# Editing a helical minibinder against an ABM domain-containing protein

The starting design, a 64-residue minibinder, lay with its first and third helices against an ABM domain-containing protein from Actinomycetes. No laboratory measurements were made: all structures were computed, and each outcome was judged from the predicted interface.

Target: MSTSQQIRGTARITIHEGRLEEFRRLAARCVEIVRAEEPGTLEYAFYLDADGTHWLVHERYRDSAAGLEHMDNIGALMEELSQVCTMTGEVCGTPSPELRAALEAGGVTVYEPADSAW

Starting design: LKGYKFSKNETQAIVLALIKLLRENRKNGGKYRKEIIKILDFLAENPTMRKPAKKVREIFEEDQ

Modelled complex:
């Protein structure tokens, strides 16, 4: 299976004052959806800093269709999340025109492959 | 339009919905062509949707 179709993403999250527990509940719901419904999501991992104020989510999708599926599945939760945290994101890869349009609409910066060791 | 500003989440949701509509239109031989054009023209009148609507229109034009 070629990795050239894969889409990698990072979400950078700042939790609003006093909203960590609600964020954790929403994040757990996102993880459950991915686990139950998204065989094309190859990585969906949450990381946090020492005081839990700043989080990273590392995402990896088999292809652009998998990325679009994830966006569809999570859409309602993203609105709820926007009330408890500020989120920015970036994507690396070569998304299909459809995925690129959806990412750009959400304010996500797309980085194209350049040079790599591999 | 009343000057509504679509949020990033709303804009993304609209684009995702439009992508689904374009897919249905491909499957049914173009049944919704006129409706899609009207929707895209309407959305493009809103400043926050103008660029997203243009991008979706470009995808639609490639479907021909």
């Amino acid at each position: 299976m070629s990795t050239s179709q894969q889409i990698r993403g990072t979400a950078r999250i700042t939790i609003h004052e006093g909203r960590l527990e609600e964020f954790r509940r929403l994040a757990a719901r996102c993880v459950e959806i991915v686990r139950a419904e998204e065989p094309g999501t190859l990585e969906y991992a949450f990381y946090l800093d020492a005081d839990g104020t700043h989080w990273l989510v590392h995402e990896r999708y088999r292809d652009s269709a998998a990325g679009l599926e994830h966006m569809d599945n999570i859409g309602a939760l993203m609105e709820e999340l926007s009330q408890v945290c500020t989120m920015t994101g970036e994507v690396c890869g070569t998304p299909s025109p459809e995925l690129r349009a959806a990412l750009e609409a959400g304010g996500v910066t797309v980085y194209e492959p350049a040079d790599s060791a591999w | 339009l009343k000057g509504y500003k679509f949020s990033k989440n709303e804009t993304q949701a609209i684009v995702l919905a439009l992508i689904k509509l374009l897919r249905e239109n491909r499957k049914n031989g173009g049944k919704y062509r006129k409706e899609i054009i009207k929707i895209l023209d309407f959305l493009a009148e809103n400043p926050t949707m103008r660029k997203p609507a243009k991008k979706v229109r470009e995808i639609f034009e490639e479907d021909q």

The first helix supplied most of the contacts, meeting the target's Met71, Asp72, Met78 and Glu79 and a stretch from Glu98 to Gly107. The third helix reached the target's Pro97, Glu98 and Glu104. Below, residues numbered up to 64 are the binder's, and all higher numbers are the target's. Each mutant was built on the current lead, the best design to that point, and compared with it.

## 1. Leu1 and Gln12

The first mutant had methionine in place of both Leu1, a loop residue without lasting target contact, and Gln12, which lay against Met71, Ala105 and Gly106 and hydrogen-bonded to the Ala102 backbone. Predicted binding was about level with the current lead, which was retained. Met12 touched only Met71 and Gly106, suggesting that the hydrogen bond was dispensable.

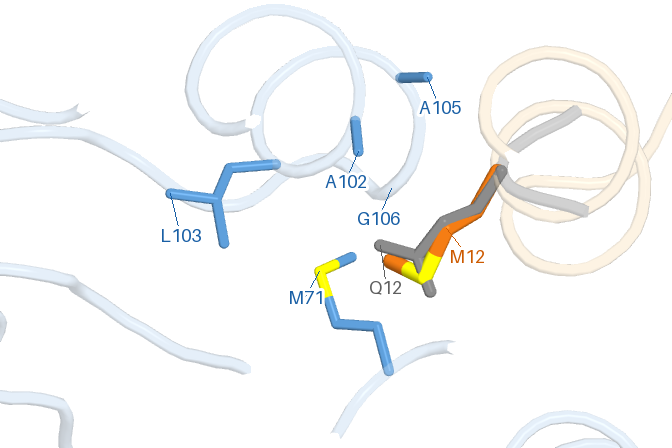
Methionine in place of Gln12 near target Met71, Ala102 and Gly106, with the old side chain gray, the new one orange and target residues blue. In every panel, a dashed line is a polar contact in that particular model; the description keeps to bonds found in a majority of the models.

## 2. Lys8, Lys20 and Arg26

Methionine was put in place of Lys8, glutamate in place of Lys20 and asparagine in place of Arg26. Lys8 had rested on Gly106 and Gly107, while Lys20 and Arg26 had formed salt bridges with Asp72 and Glu98, respectively. The edits greatly weakened predicted binding. Met8 kept both glycine contacts, but Asn26 lost touch with the target, Glu20 faced Asp72, and the binder's Asp63 came near Glu98. Exchanging two attractions for two repulsions probably explained the loss.

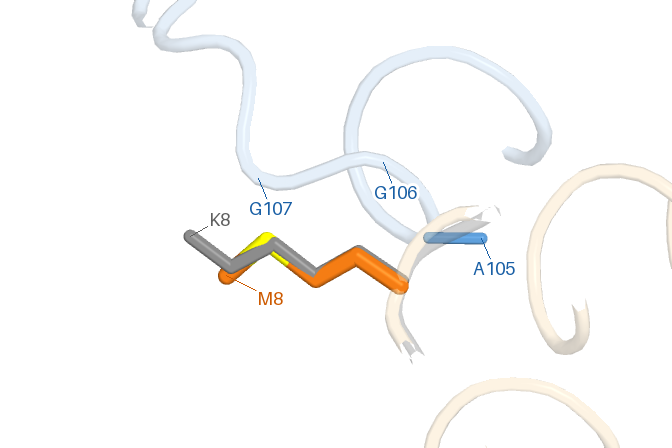
Methionine in place of Lys8, with target Ala105, Gly106 and Gly107.

## 3. Lys8, Asn9 and Val15

This mutant carried asparagine in place of Lys8, serine in place of Asn9 and isoleucine in place of Val15. Lys8 had met the two glycines, Asn9 had hydrogen-bonded to Glu79 and the Met78 backbone, and Val15 had covered Ala101, Ala102 and Ala105. Against the current lead, predicted affinity fell. Asn8 reached only Gly106, Ser9 held no contact, and Ile15 missed Ala102. Contacts thinned at all three positions, so no single edit could be blamed.

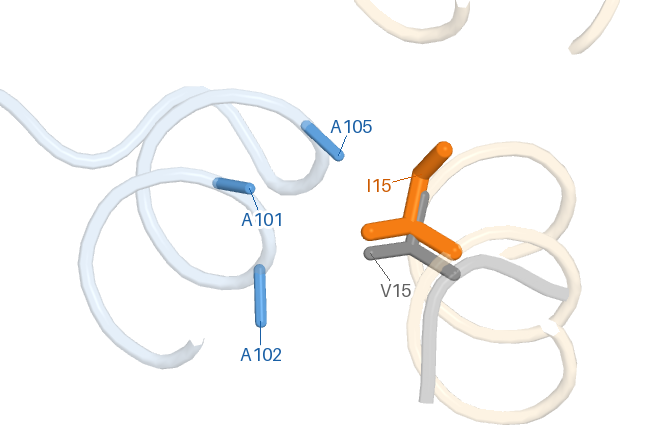
Isoleucine in place of Val15, with target Ala101, Ala102 and Ala105.

## 4. Thr11, Gln12 and Ile19

Valine stood in place of Thr11, leucine in place of Gln12 and arginine in place of Ile19. Thr11 had touched Ala105, Gln12 had bridged Met71 and the Ala102 region, and Ile19 had leaned on Glu98. The binder's modelled affinity was much lower, and it could not be placed reliably on the target. Arginine might have been expected to suit Glu98, but without dependable contacts the cause remained open.

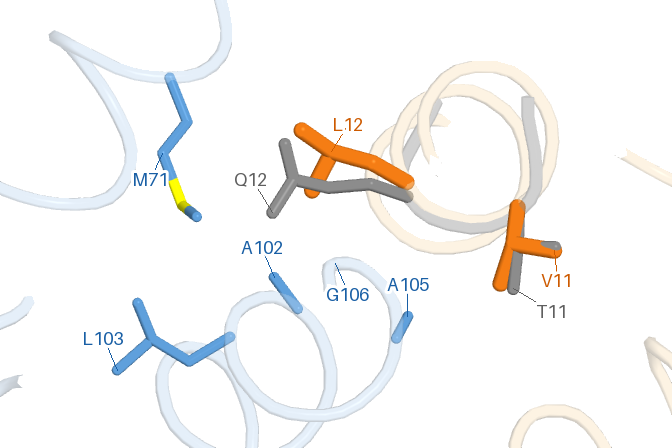
Leucine in place of Gln12 and valine in place of Thr11, overlaid on the earlier design's pose near target Met71, Ala102 and Ala105.

## 5. Leu16 and Lys20

The edits were glutamate in place of Leu16, which sat against Met71 and Ala102, and arginine in place of Lys20, the partner of Asp72. Predicted association deteriorated sharply, leaving no trustworthy arrangement of the complex. Since arginine preserved the positive charge, the likelier cause was a carboxylate on a nonpolar patch, where it would shed water with little compensation.

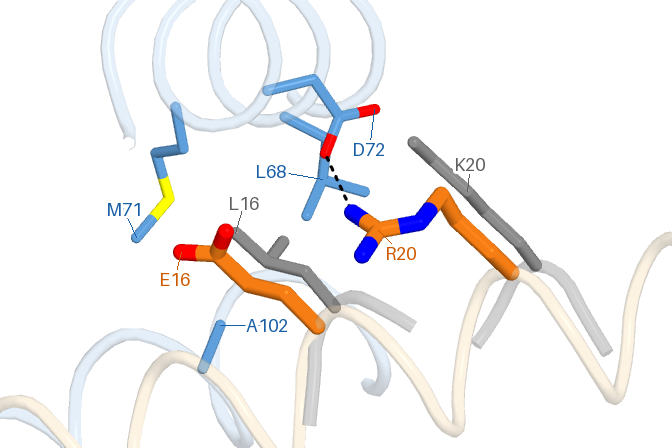
Glutamate in place of Leu16 and arginine in place of Lys20, with target Leu68, Met71, Asp72 and Ala102.

## 6. Asn9 and Arg26

Lysine in place of Asn9, which bonded to Met78 and Glu79, was combined with alanine in place of Arg26, which paired with Glu98. The result was a large loss in predicted binding. Lys9 gained a salt bridge with Glu79 and a hydrogen bond to Ser82, but Ala26 made no contact and Asp63 again approached Glu98. The new bonds apparently could not make up for leaving Glu98 without its arginine.

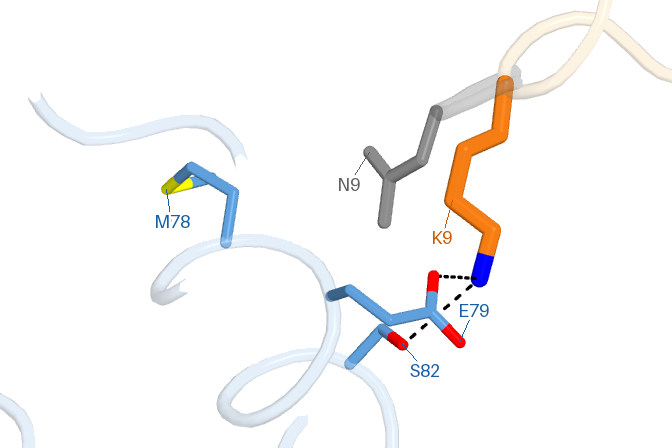
Lysine in place of Asn9, with target Met78, Glu79 and Ser82.

## 7. Arg23 and Lys55

Histidine was put in place of Arg23, which grazed Leu68, and glutamate in place of Lys55, which formed a salt bridge with Glu104 from the third helix. Together they weakened computed binding severely, and the binder's position became uncertain. Repulsion between Glu55 and Glu104 was plausible, although the histidine may also have contributed.

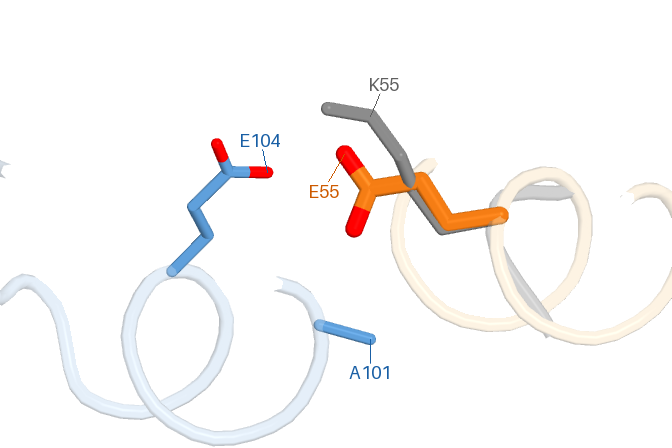
Glutamate in place of Lys55, overlaid on the earlier design's pose beside target Ala101 and Glu104.

## 8. Lys8, Lys20 and Arg26

This mutant had alanine in place of Lys8, methionine in place of Lys20 and glycine in place of Arg26, residues that had met the glycine pair, Asp72 and Glu98, respectively. Predicted affinity dropped far below the current lead, with no reliable docking. Removing both positive partners probably mattered even without introducing an acid, and glycine may have loosened the helix.

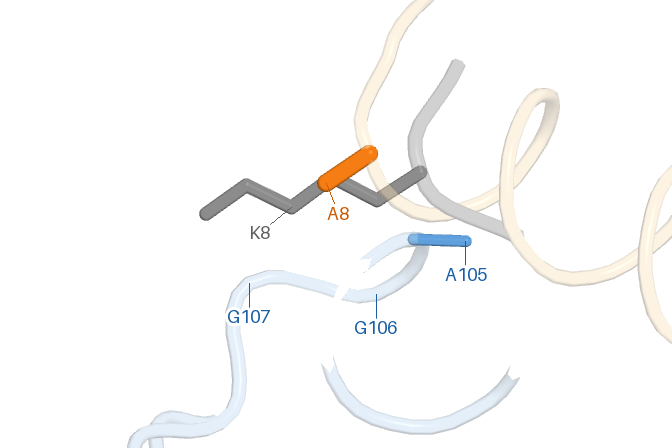
Alanine in place of Lys8, with target Ala105, Gly106 and Gly107.

## 9. Lys8 and Asn9

Proline stood in place of Lys8, which lay on Gly106 and Gly107, and valine in place of Asn9, which hydrogen-bonded to Met78 and Glu79. Modelled affinity was raised, and this mutant became the current lead. Pro8 kept the Gly106 contact, while Val9 only brushed Met78, Glu79 and Ser82. These sparser contacts did not explain the gain. Proline can suit the first turn of a helix and may have steadied this end.

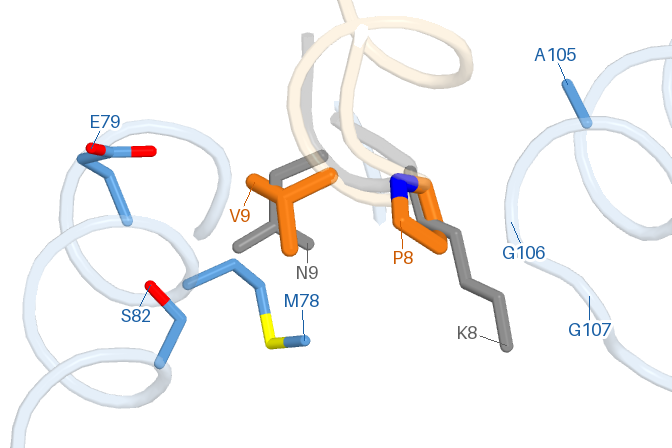
Valine in place of Asn9 and proline in place of Lys8, with target Met78, Glu79, Ser82 and Gly106.

## 10. Val9 and Leu16

The edits were glutamate in place of Val9, which lightly touched Met78, Glu79 and Ser82, and phenylalanine in place of Leu16, which contacted Met71 and Ala102. Computed association worsened greatly, and no convincing complex emerged. Glu9 may have repelled Glu79, or the rigid aromatic ring may have fitted poorly in leucine's space.

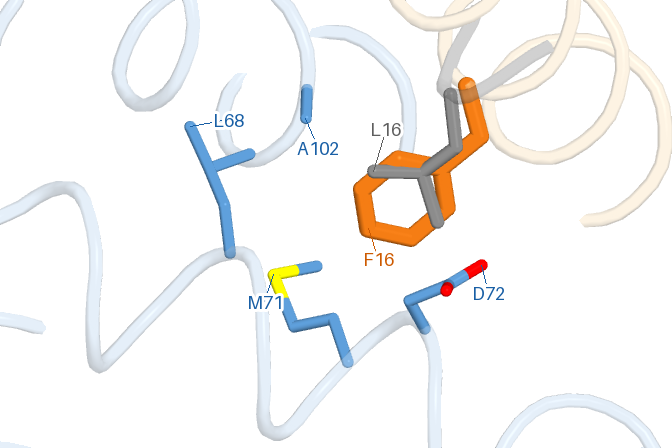
Phenylalanine in place of Leu16, with target Leu68, Met71, Asp72 and Ala102.

## 11. Val15 and Leu16

Threonine was put in place of Val15, on the three target alanines, and tryptophan in place of Leu16, between Met71 and Ala102. Predicted binding showed a large loss. Trp16 touched Leu68 and Met71 and hydrogen-bonded to Asp72, but neither new residue reached Ala102. Gln12 left Ala105, which the binder's Pro52 now touched, and the Arg26 and Lys55 salt bridges broke. The bulky ring had probably shifted the whole binder.

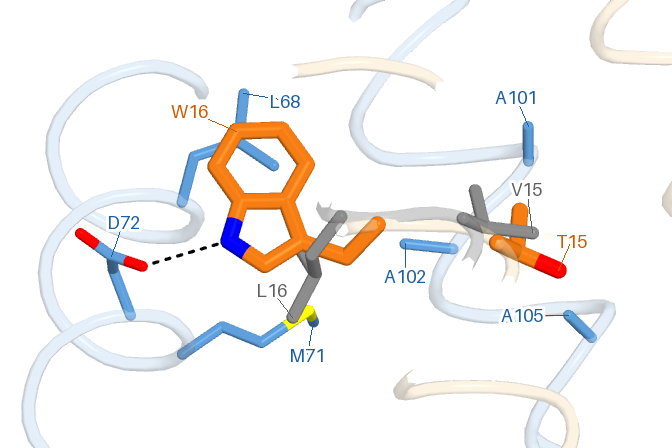
Tryptophan in place of Leu16 and threonine in place of Val15, with target Leu68, Met71, Asp72 and Ala102.

## 12. Val15, Leu16 and Arg26

This mutant combined alanine in place of Val15, tryptophan in place of Leu16 and lysine in place of Arg26. The old residues had contacted the alanine patch, Met71 and Ala102, and Glu98, respectively. The edits weakened predicted binding considerably. Trp16 again bonded to Asp72, Ala15 merely skimmed Ala105, and Lys26 found no partner. Elsewhere, Ile59 left Glu98 and the binder's Glu10 neared Glu79. A smaller neighbour did not appear to rescue the tryptophan.

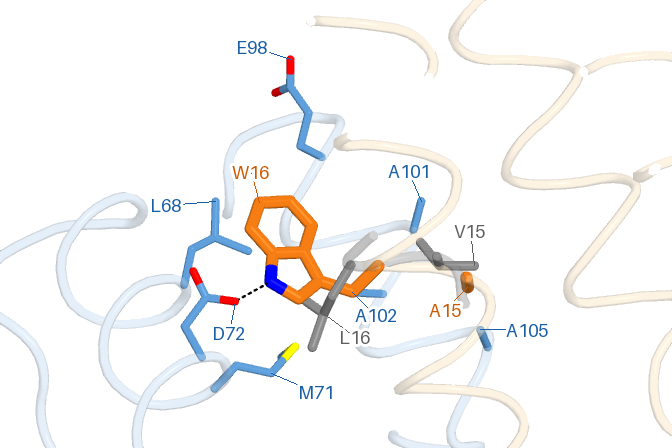
Tryptophan in place of Leu16 and alanine in place of Val15, with target Met71, Asp72, Ala102 and Ala105.

## 13. Val15, Leu16 and Ile59

Isoleucine stood in place of Val15, methionine in place of Leu16 and phenylalanine in place of Ile59. The first two positions shared Ala102 in the nonpolar patch, and Ile59 rested on Pro97 and Glu98. Predicted affinity fell below the current lead. All three kept their contacts, Met16 added Leu68 and Asp72, and Phe59 added Ala101, although Gln12 lost Ala105. The extra bulk may have prevented a close fit.

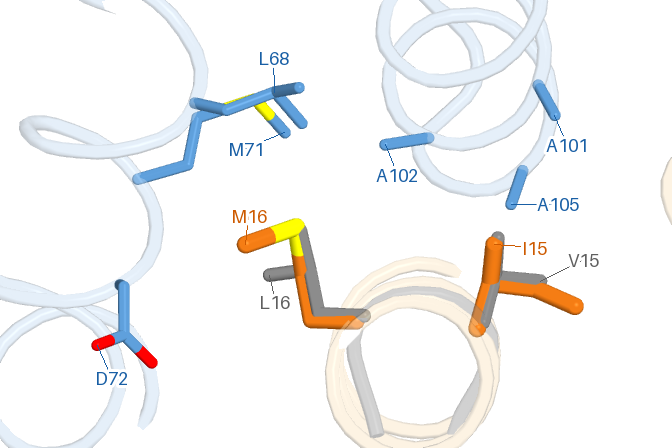
Methionine in place of Leu16 and isoleucine in place of Val15, with target Leu68, Met71, Asp72 and Ala102.

## 14. Thr11, Gln12 and Lys38

The edits were arginine in place of Thr11 and alanine in place of both Gln12 and Lys38. Thr11 had touched Ala105, Gln12 had spanned Met71, Ala102, Ala105 and Gly106, and Lys38, on the second helix, had no lasting contact. Modelled affinity rose, making this the current lead. Arg11 lay against Ala105 and hydrogen-bonded to its backbone, while Ala12 only skimmed the glutamine's former partners. Val9 settled onto Glu79 and Pro52 onto Ala105, suggesting closer seating, though the edits' contributions could not be separated.

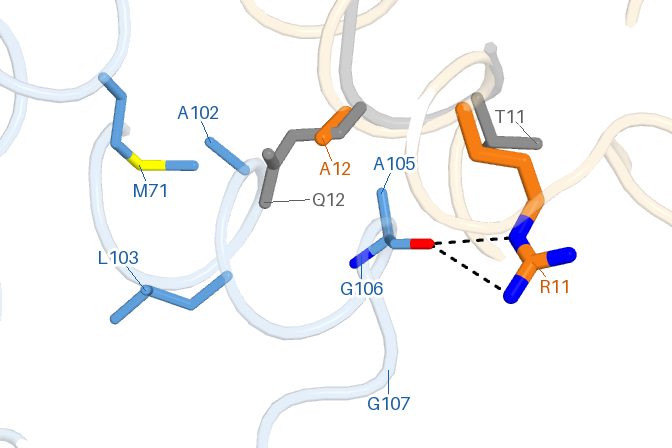
Alanine in place of Gln12 and arginine in place of Thr11, with target Met71, Ala102, Ala105 and Gly106.

## 15. Pro8, Ala12 and Lys55

Leucine was put in place of Pro8, which touched Gly106, aspartate in place of Ala12, which lay just off Met71 and the Ala102 region, and arginine in place of Lys55, the partner of Glu104. Predicted association deteriorated. Leu8 reached both glycines and Arg55 kept the salt bridge, whereas Asp12 met only Gly106. An acid in largely nonpolar surroundings, or the loss of proline's rigidity, may have been responsible.

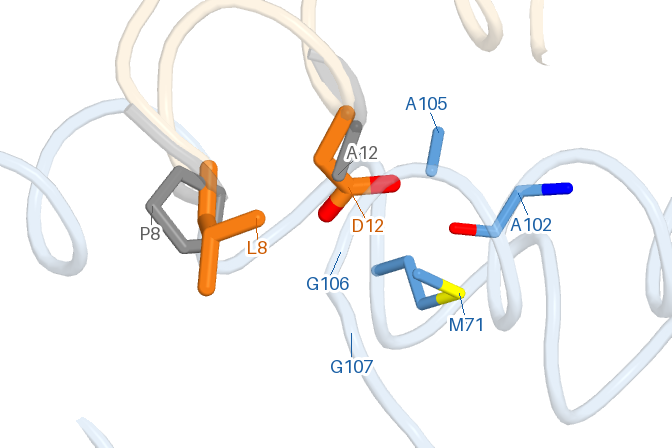
Aspartate in place of Ala12 and leucine in place of Pro8, with target Met71, Ala102, Gly106 and Gly107.

## 16. Glu10, Arg11 and Ile59

This mutant had glycine in place of Glu10, methionine in place of Arg11 and asparagine in place of Ile59. Glu10 had no persistent contact, Arg11 had bonded to Ala105, and Ile59 had covered Pro97 and Glu98. The computed result was a large loss of binding, without a credible placement. Methionine could not donate arginine's hydrogen bond, asparagine was a poor nonpolar partner, and glycine tends to destabilize helices, so any of them may have contributed.

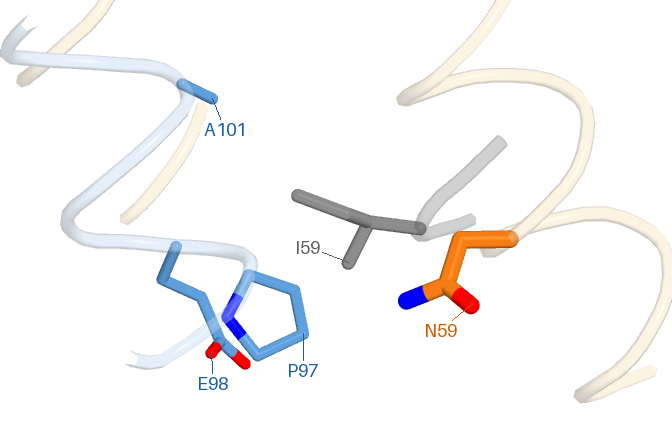
Asparagine in place of Ile59, overlaid on the earlier design's pose near target Pro97, Glu98 and Ala101.

## 17. Ala17, Lys54 and Lys55

Glutamate stood in place of Ala17 and alanine in place of both Lys54 and Lys55. Only Lys55 had held a steady contact, its salt bridge with Glu104. The edits strengthened predicted binding, and the mutant became the current lead. Ala54 made no contact, Ala55 just brushed Ala101, and Glu17 sat near the similarly charged Asp72. These contacts did not account for the gain, but the Glu104 bridge was evidently dispensable here.

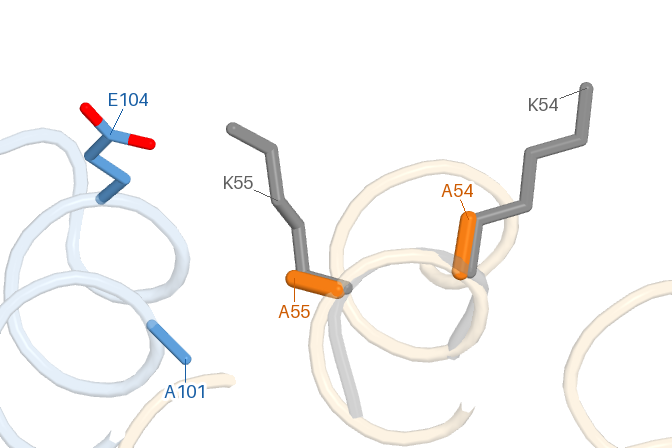
Alanine in place of Lys55 and Lys54, with target Ala101 and Glu104.

## 18. Leu16, Ile19 and Ala55

The edits were glutamate in place of Leu16, alanine in place of Ile19 and phenylalanine in place of Ala55. The old residues had met Met71 and Ala102, Glu98, and the edge of Ala101, respectively. Predicted affinity fell far below the current lead. Ala19 still touched Glu98 and Phe55 lay on Arg100 and Ala101, but Glu16 abandoned both nonpolar partners and pressed against Asp72. That exchange of packing for repulsion was the likeliest cause.

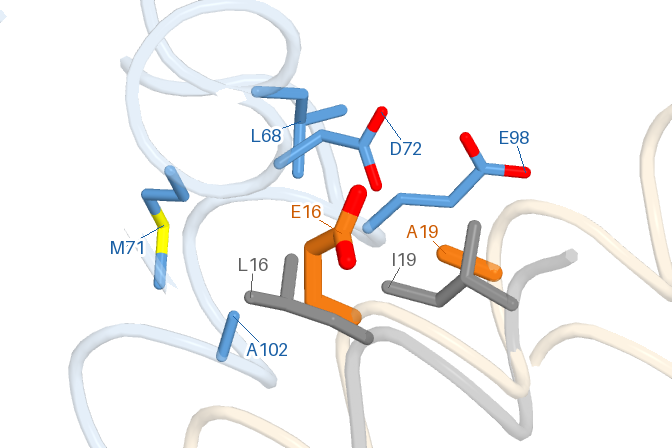
Glutamate in place of Leu16 and alanine in place of Ile19, with target Met71, Asp72, Glu98 and Ala102.

## The final design and what the target favored

Mutant 17 was the best design overall, with a confidently modelled interface and much stronger predicted binding than the start. It carried Pro8 and Val9 from mutant 9, Arg11, Ala12 and Ala38 from mutant 14, and its own Glu17, Ala54 and Ala55.

Final design: LKGYKFSPVERAAIVLELIKLLRENRKNGGKYRKEIIAILDFLAENPTMRKPAAAVREIFEEDQ

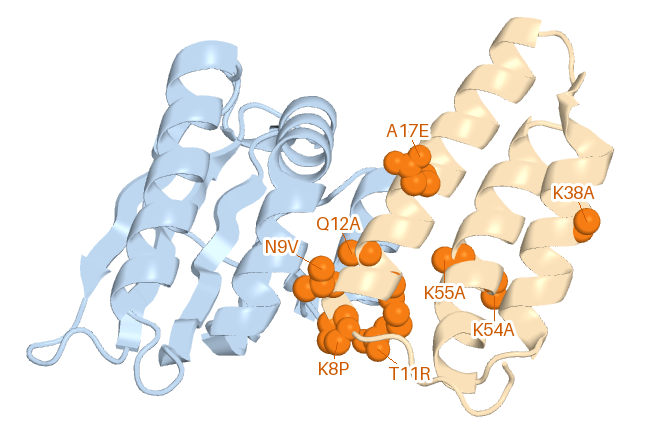
The final complex, with the target pale blue, the binder pale orange and side chains differing from the start as orange spheres.

Because every mutant combined edits, the preferences at individual positions remained inferences. The predictions favored a centre of modest aliphatic side chains: Val15 on the target's Ala101, Ala102 and Ala105, and Leu16 on Met71 and Ala102. Ile19 on Glu98, Ile59 on Pro97 and Glu98, and Pro52 on Ala105 extended that surface. Two positive residues bordered it, Lys20 facing Asp72 and Arg26 facing Glu98, and every mutant that altered either fared far worse.

Near the start of the first helix, the predictions favored proline at 8, valine at 9, an arginine at 11 able to bond to the Ala105 backbone, and alanine at 12. Alanine also sufficed at 55. They argued against aromatic or acidic residues at 16, and against acids at 9, 12, 20 and 55, although one was tolerated at 17. Throughout, additional contacts were a poor guide when they came with extra bulk or displaced the central packing and its two salt bridges.